# Substitutions in a nanobody designed against a bacterial DUF5615 protein

The target was a bacterial DUF5615 domain-containing protein.

Target sequence: MRFLADENVPSRIVSHLVETGHDVVDVKELNASRISDNEVVNLAKKQERALITFDKHFANILQYPPRETCGIIVVRIHPSIWEDVTKALDRFFKESNFDDLKGKLVVLTKKGYRISLK

Starting nanobody, numbered sequentially along the chain: QVQLQESGGGLVQAGSSLRLACAATGSTFIIIAMGWYRQAPGKQRGMVAIILYLGSTNYADSVKGRFTISRDNAKNTVYLQMNSLKPEDTATYYCHARLHRFEGGTKYRLDYWGQGTQVTVSS

Computed backbone of the complex, before any changes:
Amino acid sequence: MRFLADENVPSRIVSHLVETGHDVVDVKELNASRISDNEVVNLAKKQERALITFDKHFANILQYPPRETCGIIVVRIHPSIWEDVTKALDRFFKESNFDDLKGKLVVLTKKGYRISLK
Amino acid sequence: QVQLQESGGGLVQAGSSLRLACAATGSTFIIIAMGWYRQAPGKQRGMVAIILYLGSTNYADSVKGRFTISRDNAKNTVYLQMNSLKPEDTATYYCHARLHRFEGGTKYRLDYWGQGTQVTVSS
């Protein structure tokens, strides 16, 4: 899949996504300073990329309606240990078998995941 | 294949201004960084200014306050506004672009260079 990784996604997680066959643009490489949540969503849409982020604000469907996106994965794993996050991602991709995430909101937790269509 | 087309060089008097432009064509990927490097005869090529996709800039100390880099992402074009030019700024100016290409499960760093444009500043 094609992803935009928000600046809060650790570089090791980005590397894991690339190594497992995903095309990832890392926001940390695109600017020296933080960009706004609206800028992140607009960039992901313009680039036709699903957004991956640790910021729970992207799970607000009133503010970021999933139907207006190429997909959003919100990672809710605390603490965000590399092994726990990568296990959850690998489980999601293996079990869901989607070609893309267009219009989907995925909330990823240590115990599993939820998928919302709106 | 990305191609870089430079323009705006020339011969000017010290204290004058020039504006360089460089358009990138043929890219289907985000151009992460664009910039300008310069090389005087007998010298190594050195960084002048770099601008990232979302606007962060970095300048060589020798040009801070005189040169301004900008980019238009819709046109994949980078600009260098050069004010208060000095004879020491005389060089061939090269456009540079960096992008990542995803291919076969691997991310490749690709660097592209323009052919260079001459800037000559006389006393």

All structures and binding effects described here were predicted by computation, and none was measured.

## Variant 1

Three substitutions were combined: L to I at position 52, L to F at position 54 and G to D at position 105. Predicted affinity for the target decreased. In the binder's CDR2, L52 and L54 had rested against target L30 and N31, while G105 in CDR3 had grazed target V18 and E19. The variant could not be placed reliably on the target, so the cause remained unclear. The starting design stayed as the parent sequence.

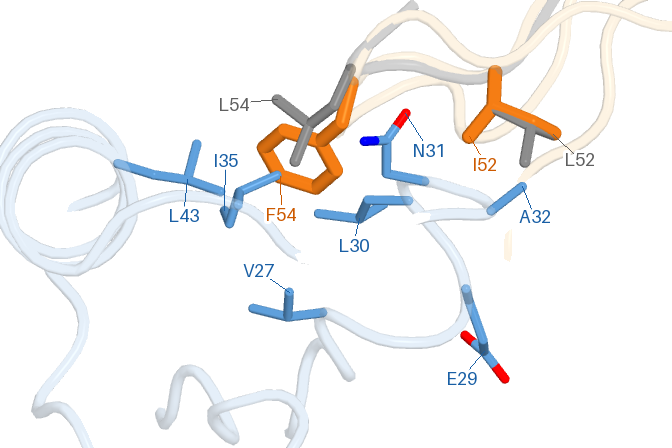
L to I at position 52 and L to F at position 54, overlaid on the parent pose near target L30, N31 and I35, with old side chains gray, new ones orange and target residues blue. Dashes in these pictures mark polar contacts in a single prediction; the description keeps to bonds found in a majority of the models.

## Variant 2

The model suggested that L to R at position 54 hindered recognition of the target. Binder L54 had formed a backbone hydrogen bond with target L30 and packed against L30, N31 and I35. No dependable pose emerged for arginine, whose charge probably suited this largely nonpolar patch poorly. Leucine was retained.

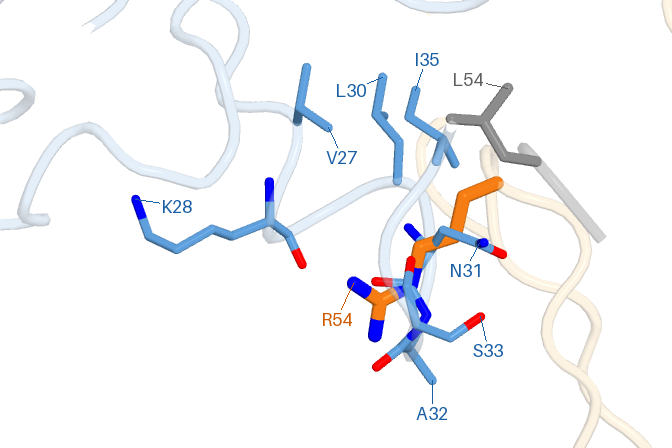
L to R at position 54, overlaid on the parent pose near target L30, N31 and I35.

## Variant 3

After T to K at position 106, predicted affinity stood above that of the parent sequence. This CDR3 threonine had made no persistent contact, and lysine only brushed target V18, so the contacts did not explain the gain. The substitution was carried forward.

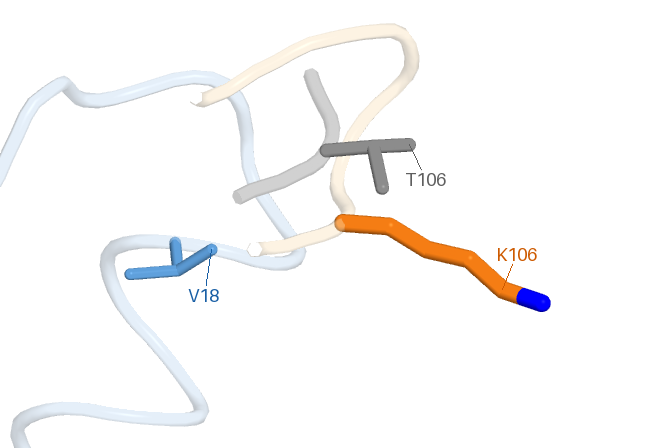
T to K at position 106, beside target V18.

## Variant 4

Following I to R at position 30 and G to D at position 105, the binder was expected to bind far less tightly. Its CDR1 residue I30 had lain against target V25 and Q47, and its G105 near target V18 and E19. The new pose was uncertain. Arginine may have disrupted nonpolar packing, or aspartate may have been repelled by target E19. Neither was kept.

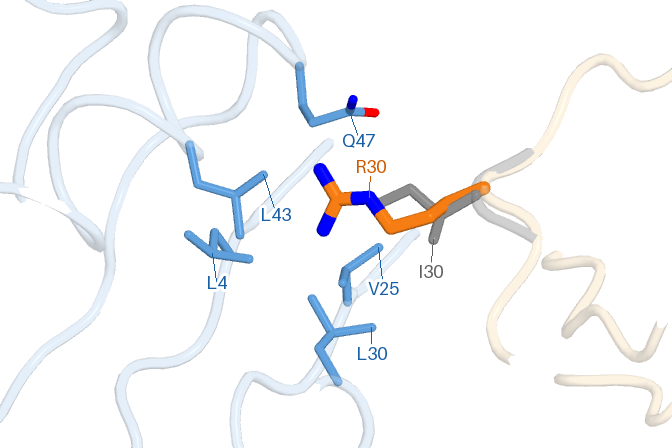
I to R at position 30, overlaid on the parent pose near target V25, L30, L43 and Q47.

## Variant 5

Together, Y to F at position 53, S to Y at position 56 and G to H at position 105 left the modelled hold on the target far looser. Binder Y53 had contacted target L30 and L43 and hydrogen-bonded to Q47. Binder S56 had hydrogen-bonded to target N31 and the backbone of A32, whereas G105 had made only glancing contact. No reliable complex was obtained, but removing the tyrosine hydroxyl or crowding the serine site could have broken these bonds. The parent sequence was unchanged.

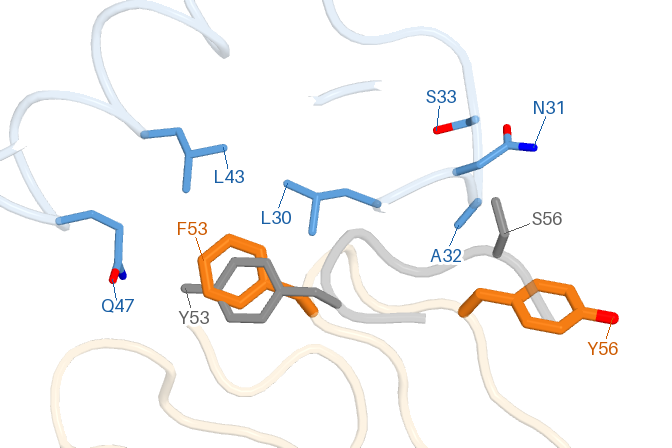
Y to F at position 53 and S to Y at position 56, with target L30, N31, A32, L43 and Q47.

## Variant 6

With S to W at position 56 and F to Y at position 102, the binder's predicted hold was weaker. In CDR3, F102 had packed against target V18, D23 and V24. The new contacts could not be established. Tryptophan may have been too bulky to replace serine beside target N31 and A32, or the added hydroxyl at position 102 may have fitted poorly. Both substitutions were dropped.

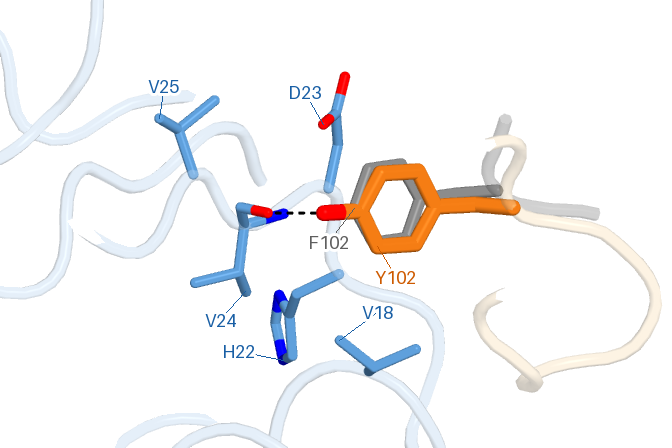
F to Y at position 102, with target V18, H22, D23 and V24.

## Variant 7

With H to K at position 100, computed affinity decreased. Binder H100 had hydrogen-bonded to target E29, which also formed a salt bridge with binder K107. The variant had no well-defined pose, but another lysine may have been unfavorable beside a carboxylate that already had a cationic partner. The parent sequence kept its histidine.

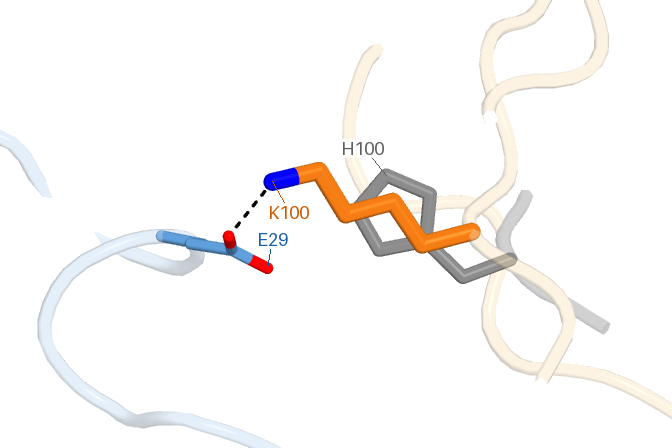
H to K at position 100, beside target E29.

## Variant 8

The model suggested that L to F at position 54, together with K to L at position 107, greatly enhanced recognition of the target. Binder F54 preserved the backbone hydrogen bond to target L30 and the packing against L30, N31 and I35, and its larger ring also reached E39 and L43. At position 107, a salt bridge with target E29 gave way to nonpolar contact with V18.

Elsewhere, binder I30 gained contact with target L43, and binder Y53 gained a backbone hydrogen bond with target L30. Binder H100 switched its hydrogen bond from target E29 to D23, and binder F102 lost contact with target V18. Broader hydrophobic packing plausibly accounted for the gain, although neither substitution was tested alone. F54 had also appeared in variant 1, where its companions may have masked a benefit. This variant became the parent sequence.

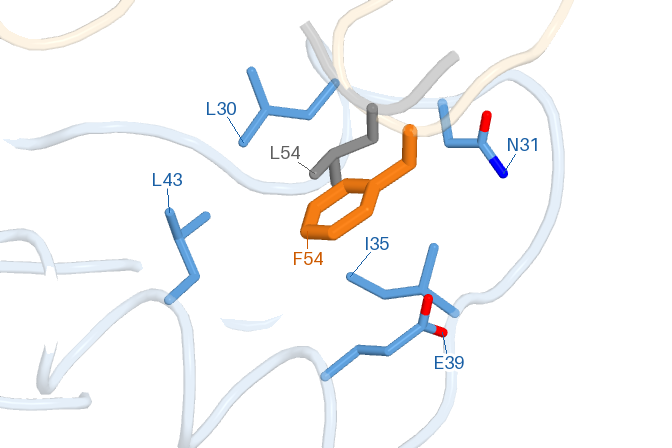
L to F at position 54, with target L30, N31, I35, E39 and L43.

## Variant 9

After F to D at position 29, H to K at position 100 and Y to H at position 108, predicted affinity stood above that of the parent sequence. Binder F29 had only skimmed target Q47, and neither D29 nor either residue at position 108 made lasting contact. Binder H100 had hydrogen-bonded to target D23 and touched V25. K100 instead formed a salt bridge with target E29, while binder R109 lost its own bridge to that residue.

The same lysine had been unfavorable in variant 7. Removal of K107 may since have made room for it at target E29, although the other two substitutions could also have produced the gain. All three were carried forward.

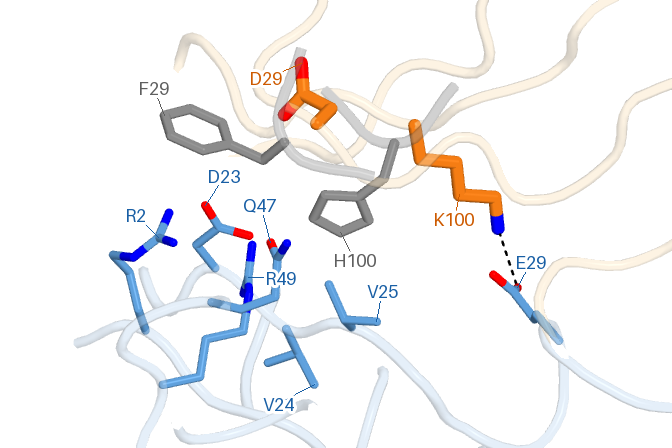
H to K at position 100 and F to D at position 29, with target D23, V25, E29 and Q47.

## Variant 10

Following I to Y at position 30, the binder was predicted to bind much less tightly. Binder I30 had nestled among target V25, L30, L43 and Q47. Tyrosine gave no trustworthy pose and was discarded. Taken with the arginine of variant 4, this suggested a site suited to a compact aliphatic side chain.

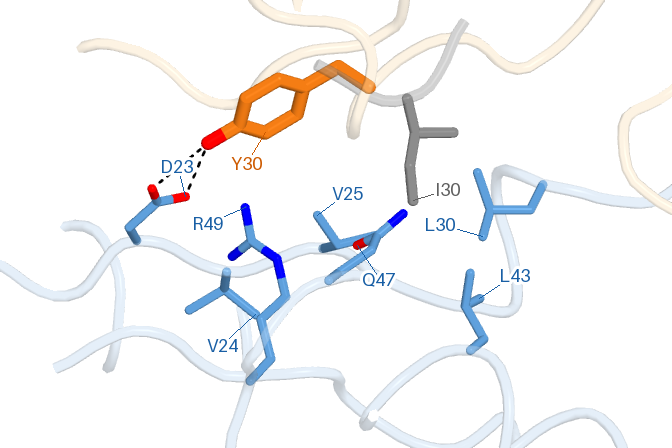
I to Y at position 30, with target V25, L30, L43 and Q47.

## Variant 11

Combining I to K at position 32, Y to N at position 53 and F to L at position 102 left the computed hold far looser. Binder I32 had contacted target E29 and L30, binder Y53 had covered target L30 and L43, and binder F102 had lain across target V18, G21, H22 and D23. The variant's placement was unresolved. Losing two aromatic rings and adding a charge probably eroded packing, but the effects could not be separated. None of the substitutions was kept.

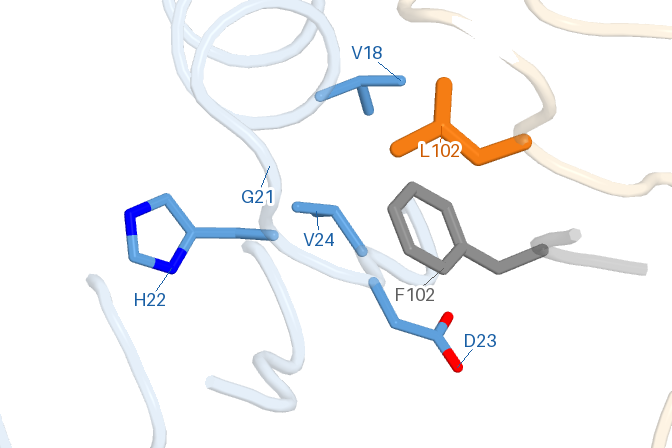
F to L at position 102, overlaid on the parent pose near target V18, G21, H22 and D23.

## Variant 12

In the variant with F to N at position 102, the modelled hold was much weaker. Asparagine still touched target V18 and D23 and added hydrogen bonds to D23 and the backbone of V24, but lost contact with G21 and H22. Binder K100 also gained packing against target E29. Because polar groups must shed water to pair, the new hydrogen bonds probably repaid little of the lost aromatic surface. Phenylalanine was retained.

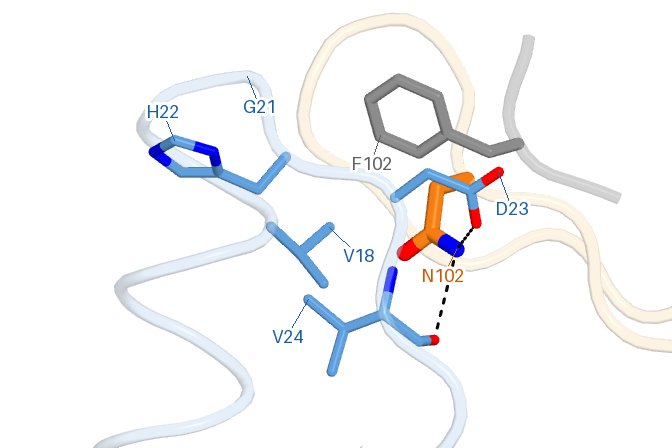
F to N at position 102, with target V18, G21, H22, D23 and V24.

## Variant 13

With I to V at position 32 and S to G at position 56, predicted affinity decreased sharply. Valine, though smaller, still met target E29 and L30. Glycine kept the backbone hydrogen bond to target N31 but lost serine's other hydrogen bonds and its packing with N31 and A32. That loss seemed the likelier cause, although it was not isolated. The parent sequence stood.

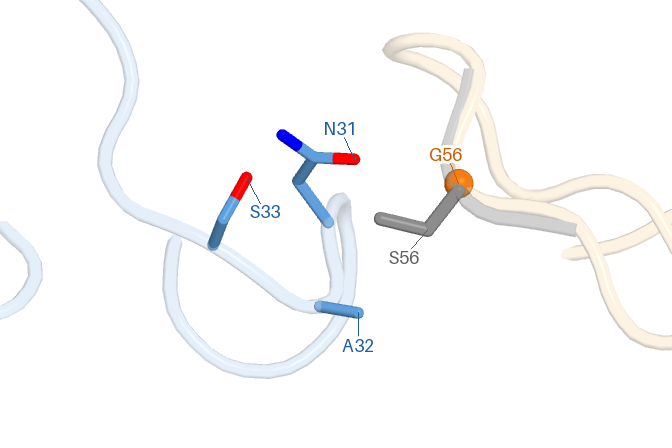
S to G at position 56, with target N31, A32 and S33.

## Variant 14

The model suggested that F to Y at position 54, with L to A at position 107, severely hindered recognition. Tyrosine kept the same target partners as phenylalanine, whereas alanine scarcely reached target V18, against which leucine had packed. The lost packing, a cost of burying the tyrosine hydroxyl, or both could have been responsible. The variant was set aside.

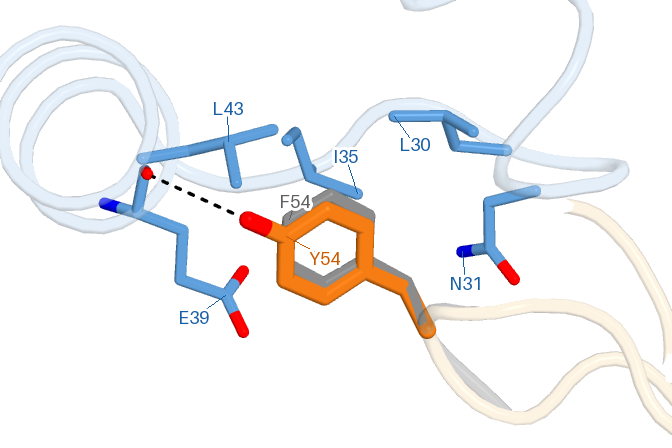
F to Y at position 54, with target L30, N31, I35, E39 and L43.

## Variant 15

After L to G at position 52 and F to Y at position 102, computed affinity stood far below that of the parent sequence. No convincing pose was found. Glycine removed the side chain that had met target L30 and N31 and may have loosened CDR2. As in variant 6, tyrosine may also have fitted poorly near target V18 and D23. Neither substitution was adopted.

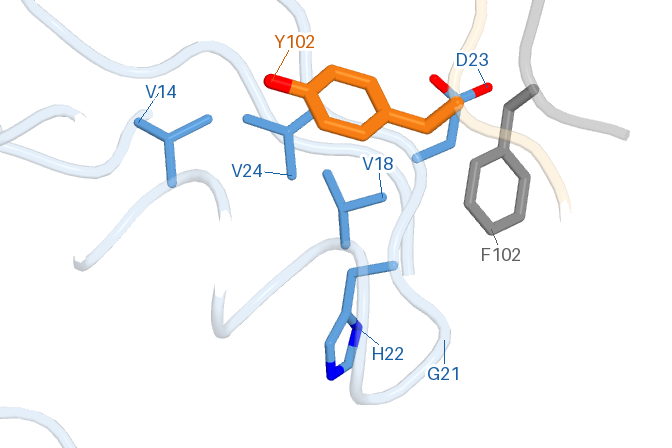
F to Y at position 102, overlaid on the parent pose near target V18, G21, H22 and D23.

## Variant 16

Following F to S at position 54, F to R at position 102 and L to D at position 107, the binder was expected to bind far less tightly. Its position on the target was indeterminate. Polar or charged groups had replaced three hydrophobic side chains, probably weakening packing both around target I35 and L43 and around target V18. The parent sequence was retained.

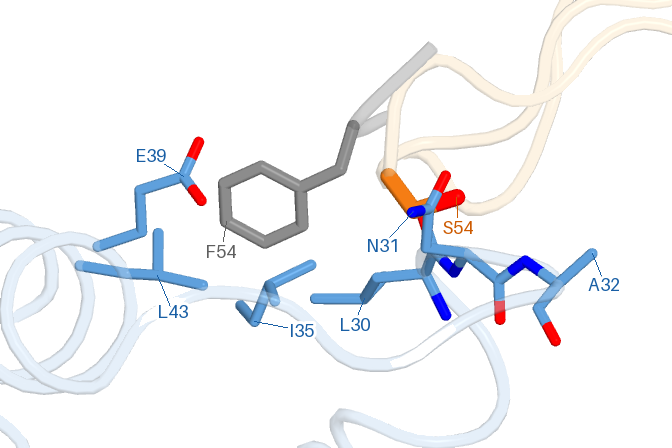
F to S at position 54, overlaid on the parent pose near target L30, I35, E39 and L43.

## The final design and the target's preferences

The best design was variant 9, which included the substitutions of variants 3 and 8. Its interface was modelled with confidence, and its predicted binding was far better than that of the starting nanobody.

Final sequence: QVQLQESGGGLVQAGSSLRLACAATGSTDIIIAMGWYRQAPGKQRGMVAIILYFGSTNYADSVKGRFTISRDNAKNTVYLQMNSLKPEDTATYYCHARLKRFEGGKLHRLDYWGQGTQVTVSS

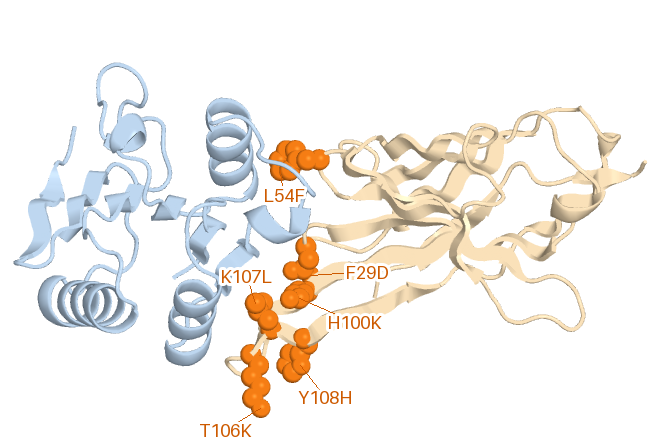
The final complex, with the target pale blue, the binder pale orange and side chains that differ from the start as orange spheres.

The predictions favored hydrophobic coverage of two target patches. Around target L30 and L43, the binder used aliphatic I30, I32 and L52 and aromatic Y53 and F54, with both aromatic residues hydrogen-bonded through their backbones to target L30. Around target V18, it used the ring of F102 and the aliphatic L107. The favored polar residues were a small serine at position 56, bonded to target N31 and A32, and a lysine at position 100, paired with target E29 once position 107 was no longer lysine. Lysine at position 106 also helped, for no evident structural reason.

Single substitutions argued against tyrosine at position 30, arginine at position 54, asparagine at position 102, and K100 alongside K107. Combined substitutions argued, less directly, against enlarging or removing the side chain of S56, shortening L52 or L107, and replacing G105 or F102. Overall, the predictions favored preserving close nonpolar packing, even where a polar replacement offered extra hydrogen bonds.